Side-chain changes in a minibinder against a Bacteroidota CHAT domain-containing protein

A helical surface that mixes aliphatic and aromatic side chains with charged ones sets a binder a chemical problem: it must cover the nonpolar groups without stranding their polar neighbours away from water. The target here, a CHAT domain-containing protein from Bacteroidota, presented such a surface to a 68-residue minibinder. All structures and changes in binding described below came from computational prediction, and none was measured.

Target sequence: MIQIIISIDPSTKFLFEIIEKLSSKGIEYNLTEIHPNEESYRTSFENISNFDKNSIILFFGHGQSNQLYGGESPDSFTKKPFIRLNEMSIFQEQYLFLLACDSASLIKSSFRMSKTIKSIGFGALPTSIEEIENDKKLSLEGISVQTIEDFKKTIVDTVSNALLISTKDFIHLKDYLILLVDKKINDAVLLKNDRNLADLLYRMRNEMVVY

Starting binder sequence: GESRSILRELFENLYERFASSGLAPLFEELYRKFNISDDPEYVIDFIKSMAALVEDYGEEEIEEILLD

Residues numbered up to 68 are the binder's, and those from 165 upward are the target's. In the starting model, binder helix 2 lay against N186 and L190, helix 3 reached residues from H172 to R205, and helix 4 covered I165, Y176, L179, L180 and K183.

The first variant carried S49F, replacing a helix 3 serine that hydrogen-bonded to D182. The modelled interface deteriorated sharply, and the binder could not be placed reliably. Phenylalanine lacks the hydroxyl and was probably too bulky for this polar spot.

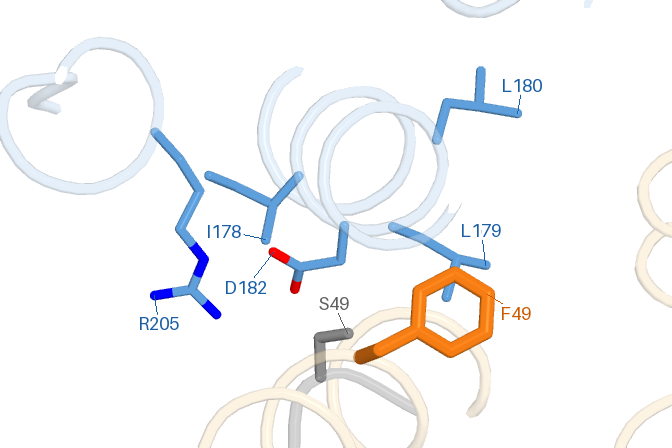
S49F overlaid on the earlier pose near L179, D182 and R205, with the old side chain gray, the new one orange and target residues blue. Throughout, dashed lines are the polar contacts of just the one model drawn; the discussion ignores those that don't recur across predictions.

K33T, F46M and E61K were made together. K33 had rested on L190, F46 had lain against L179, D182, K183 and N186, and E61 had only grazed I165 and Y176. The modelled interface improved, making this the best design so far. T33 hydrogen-bonded to N186 and touched V189 and L190, M46 settled against D182 and I185, and K61 lay on Y176. Elsewhere, I36 reached V189 and E29 formed a salt bridge with K183, albeit near the like-charged D187, while Y42 lost its contacts with N186, A198 and D199. The binder seemed to have reseated itself, but no single edit could be credited.

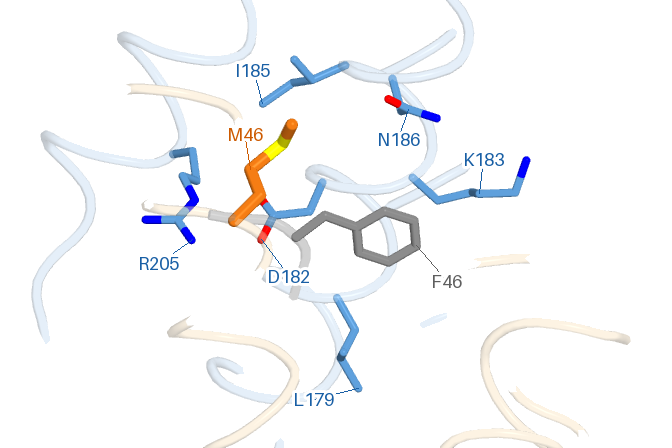
F46M among target residues L179, D182, K183, I185 and N186.

L66F enlarged a helix 4 leucine that touched L179 and K183. A large deterioration of the modelled interface followed. No dependable binding arrangement emerged, suggesting that a rigid ring did not fit the space leucine had filled.

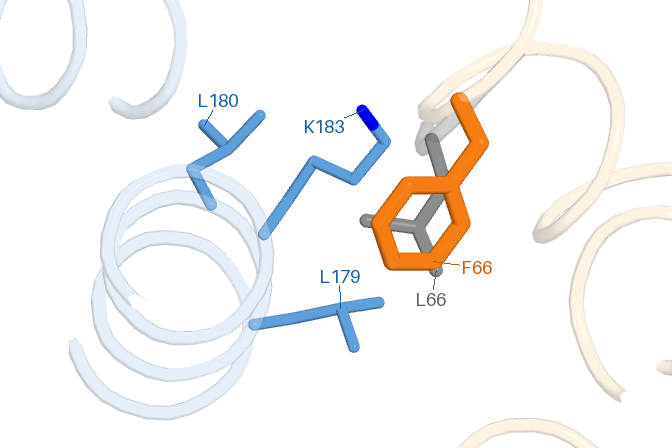
L66F beside target L179, L180 and K183.

E29R and M46Q altered the glutamate paired with K183 and the methionine lying against D182 and I185. The modelled interface deteriorated, and the binder's position became uncertain. Arginine would face a lysine of like charge, and glutamine would bring an amide up to an isoleucine. Either could have been responsible.

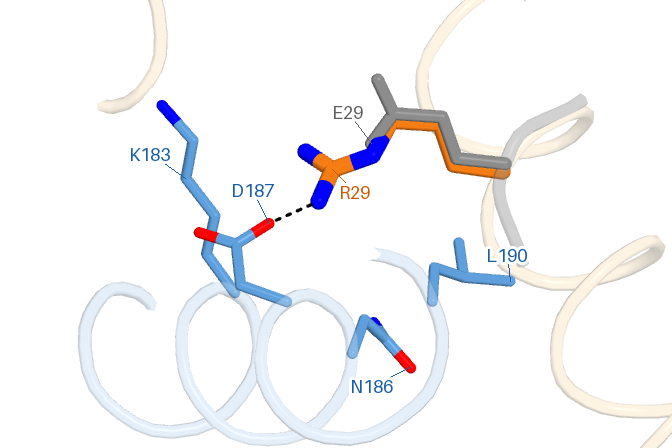
E29R with target K183, N186, D187 and L190.

Y57Q replaced a helix 3 tyrosine that hydrogen-bonded to H172 and D175 and lay against both, as well as Y176. The modelled interface was essentially unchanged, and the edit was not kept. Q57 hydrogen-bonded to Y176 and binder D56 to H172, which may have made up for the missing ring.

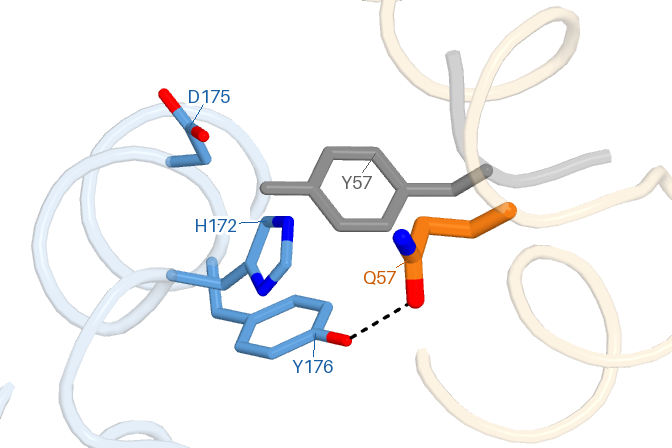
Y57Q next to target H172, D175 and Y176.

E29H, at the salt bridge to K183, came with M50V, at a helix 3 methionine touching L179. With this pair the modelled interface deteriorated greatly, leaving no trustworthy placement. Histidine cannot supply a negative charge and valine has less reach than methionine, so both edits may have contributed.

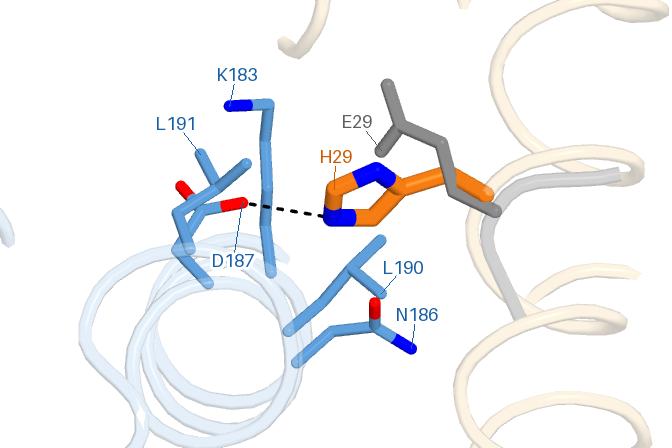
E29H near target K183, N186, D187 and L190.

K61N shortened the helix 4 lysine lying on Y176. The modelled interface deteriorated severely, and new contacts could not be assigned. Lysine's long hydrocarbon stem and terminal charge can both engage an aromatic ring, and asparagine probably offered no substitute.

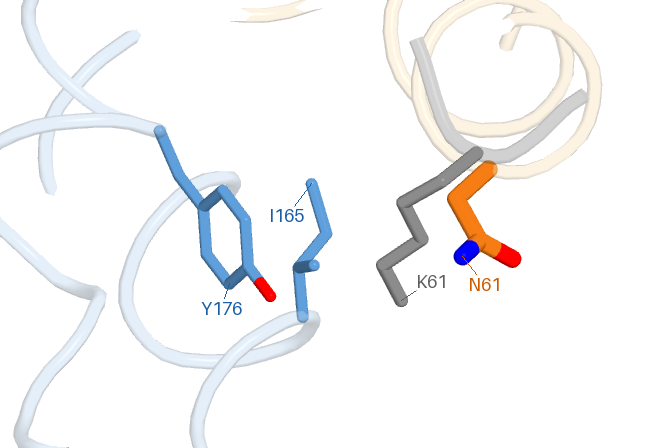
K61N superimposed on the earlier pose, with target I165 and Y176.

L66N put an amide in place of the leucine touching L179 and K183. Here the modelled interface deteriorated steeply, with no settled position for the binder. Taken with L66F, this suggested that the site needed both nonpolar character and roughly leucine's shape.

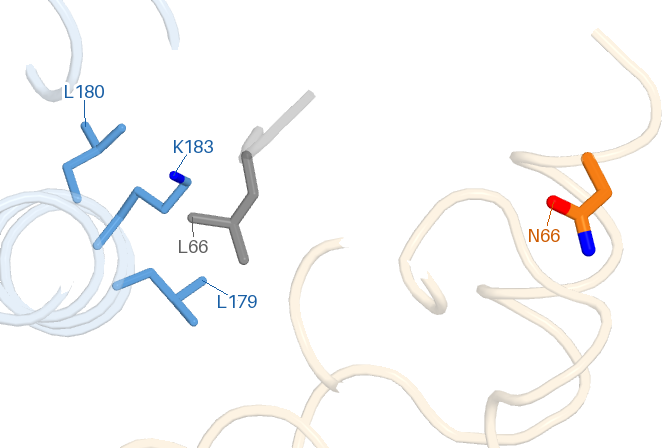
L66N overlaid on the earlier pose beside target L179, L180 and K183.

L30N made the same substitution in helix 2, where the leucine rested on N186. The modelled interface improved, and the edit joined the best design so far. N30 hydrogen-bonded to N186, while L66 gained L180, I62 left L179 and T33 packed less closely on N186. Amides both donate and accept hydrogen bonds, so asparagine likely suited this polar partner as it had not suited the leucines near position 66.

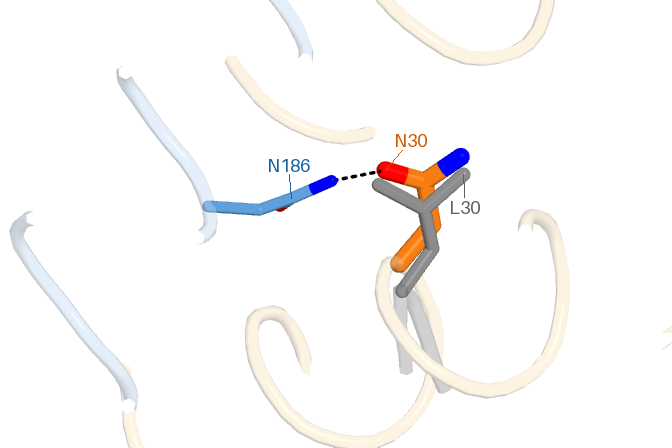
L30N and target N186.

E29A alone removed the carboxylate that paired with K183 and sat near D187. The result was a large deterioration of the modelled interface. A29 merely brushed N186 and L190, L26 lost K183, L66 shifted from L180 to K183, and I62 returned to L179. The salt bridge apparently outweighed any repulsion from D187, consistent with both earlier variants at this position.

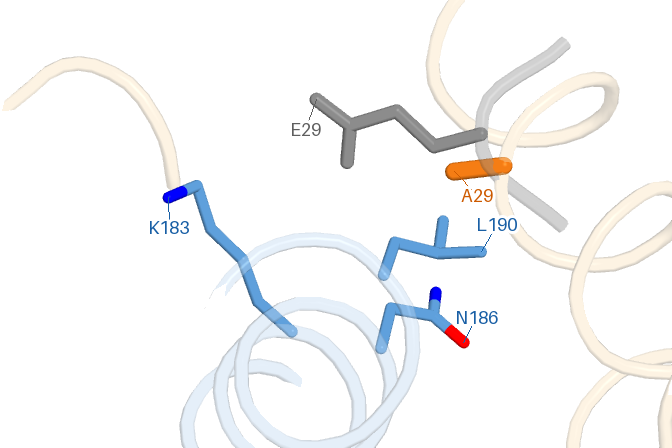
E29A with target K183, N186 and L190.

I65V trimmed one carbon from a helix 4 isoleucine nestled against I165, Y176 and L180. The modelled interface deteriorated. Valine kept I165 and Y176 but touched L179 instead of L180, probably filling this hydrophobic patch less completely.

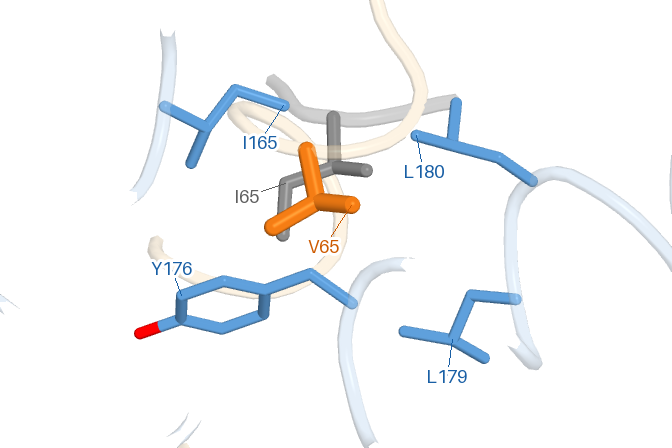
I65V among target I165, Y176, L179 and L180.

Another variant combined S49F, E59A and I65V. By then S49 hydrogen-bonded to R205, E59 had no lasting target contact, and I65 still met I165, Y176 and L180. The modelled interface deteriorated drastically, and no reliable complex was obtained. S49F and I65V had each been unfavorable alone, so little could be learned about E59A.

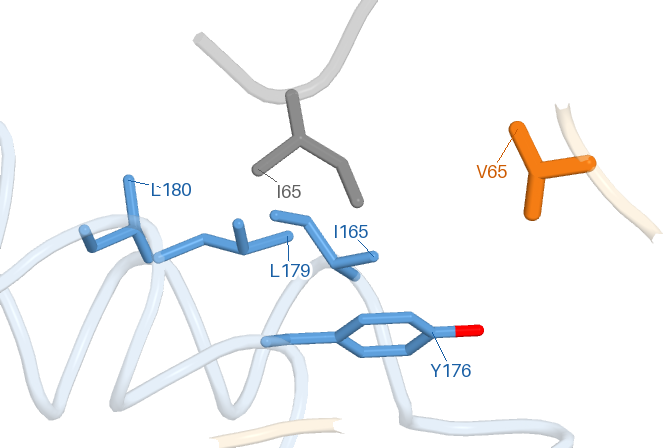
I65V in the combined variant, laid onto the earlier pose by target I165, Y176, L179 and L180.

L26N, Y42M and S49F changed a helix 2 leucine on K183, a helix 3 tyrosine against I185 and Y202, and the serine bonded to R205. The modelled interface deteriorated heavily, leaving the binder's placement unresolved. S49F might have sufficed to cause this, so any cost of losing the leucine or tyrosine remained unknown.

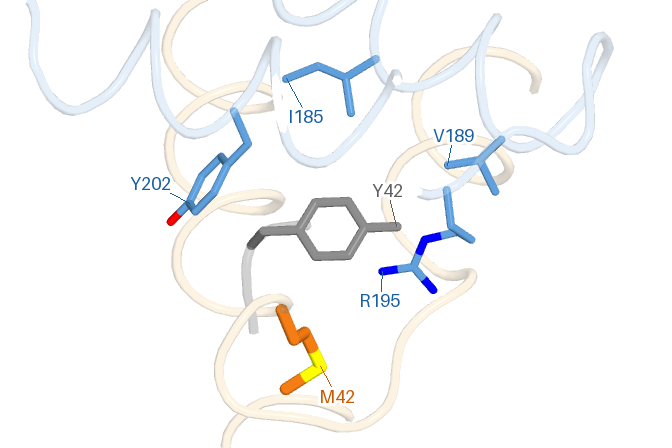
Y42M superimposed on the earlier pose near target I185, V189, R195 and Y202.

L26D and K61I replaced the residues resting on K183 and Y176, respectively. Deterioration of the modelled interface was severe, and no credible geometry emerged. Aspartate may have lost leucine's nonpolar contact, while isoleucine, like asparagine before it, lacked lysine's reach and charge. The two effects could not be separated.

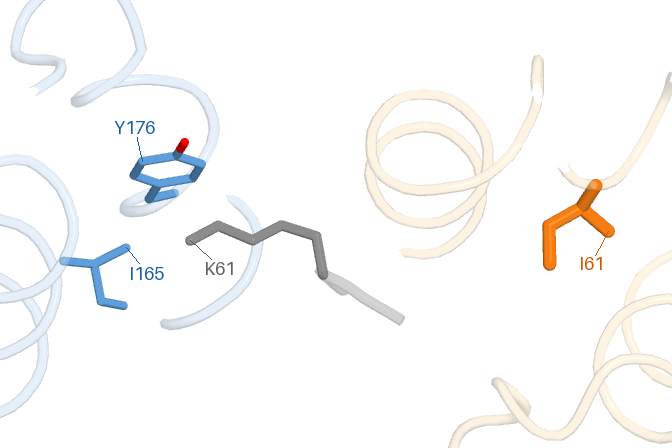
K61I overlaid on the earlier pose, with target I165 and Y176.

A24G and A51L, at alanines without persistent target contacts, accompanied I65V at the patch formed by I165, Y176 and L180. The modelled interface deteriorated greatly. V65 again traded L180 for L179 and I62 gained L179, but L26 lost K183, M50 lost L179 and Y57 lost Y176. Since the decline exceeded that of I65V alone, a flexible glycine in helix 2 or a bulkier leucine in helix 3 may have disturbed the binder's own fold.

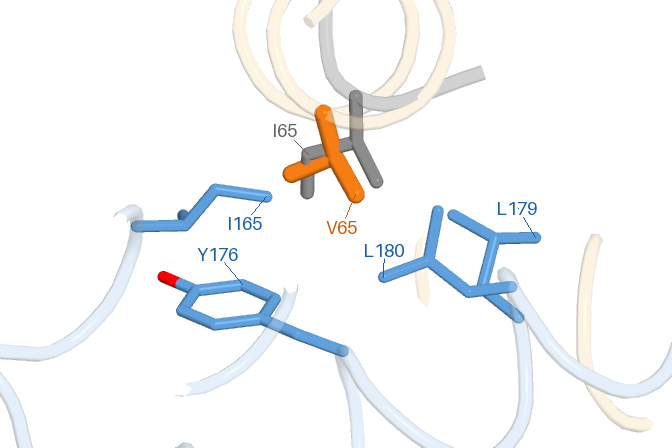
I65V shown against target I165, Y176, L179 and L180.

E2P and Y31K changed an N-terminal loop residue and a helix 2 residue, neither in regular contact with the target. The modelled interface improved, and both edits were kept. Neither P2 nor K31 engaged the target, so the contacts did not explain the gain.

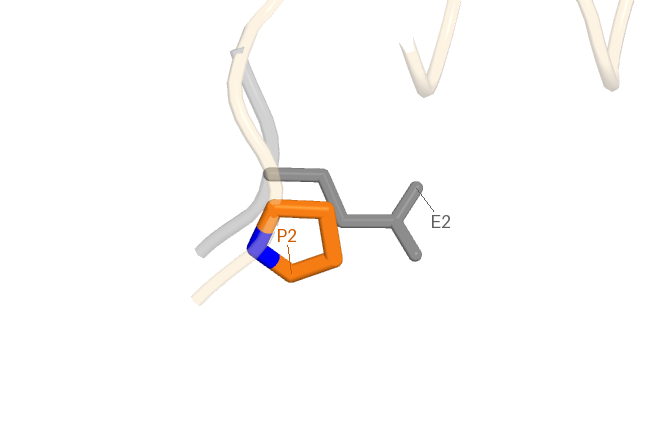
E2P, with no target residue near enough to be drawn.

This variant was the best overall. It carried E2P, L30N, Y31K, K33T, F46M and E61K, and its modelled interface was confidently predicted and greatly improved over the start.

Final binder sequence: GPSRSILRELFENLYERFASSGLAPLFEENKRTFNISDDPEYVIDMIKSMAALVEDYGEEKIEEILLD

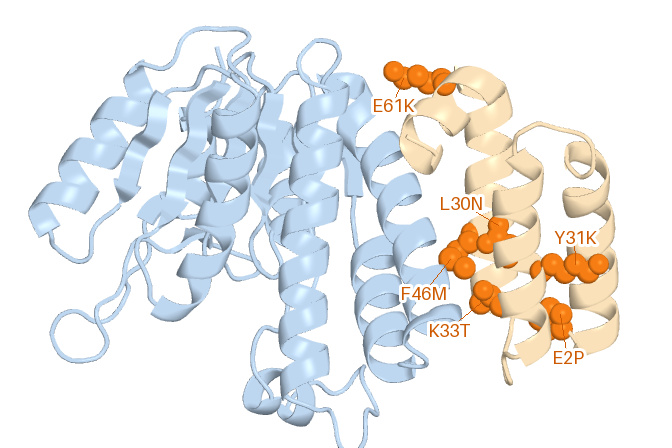
The final complex, with the target pale blue, the binder pale orange and side chains that differ from the start as orange spheres.

Overall, the predictions favored polar partners for the target's K183 and N186: glutamate at binder position 29 and asparagine at 30, with threonine at 33 also bonding to N186. Over I165, Y176, L179 and L180, they favored closely fitted aliphatic residues, isoleucine at 65 and leucine at 66, beside a long lysine at 61. Position 49, near D182 and R205, favored small, polar serine over phenylalanine. L26, Y42, M46, M50 and L53 supplied further nonpolar contact, although none was tested alone, and position 57 accepted either tyrosine or glutamine. The predictions argued against removing the negative charge at 29, placing a bulky ring at 49 or 66, making 66 polar, and shortening the side chain at 61 or 65.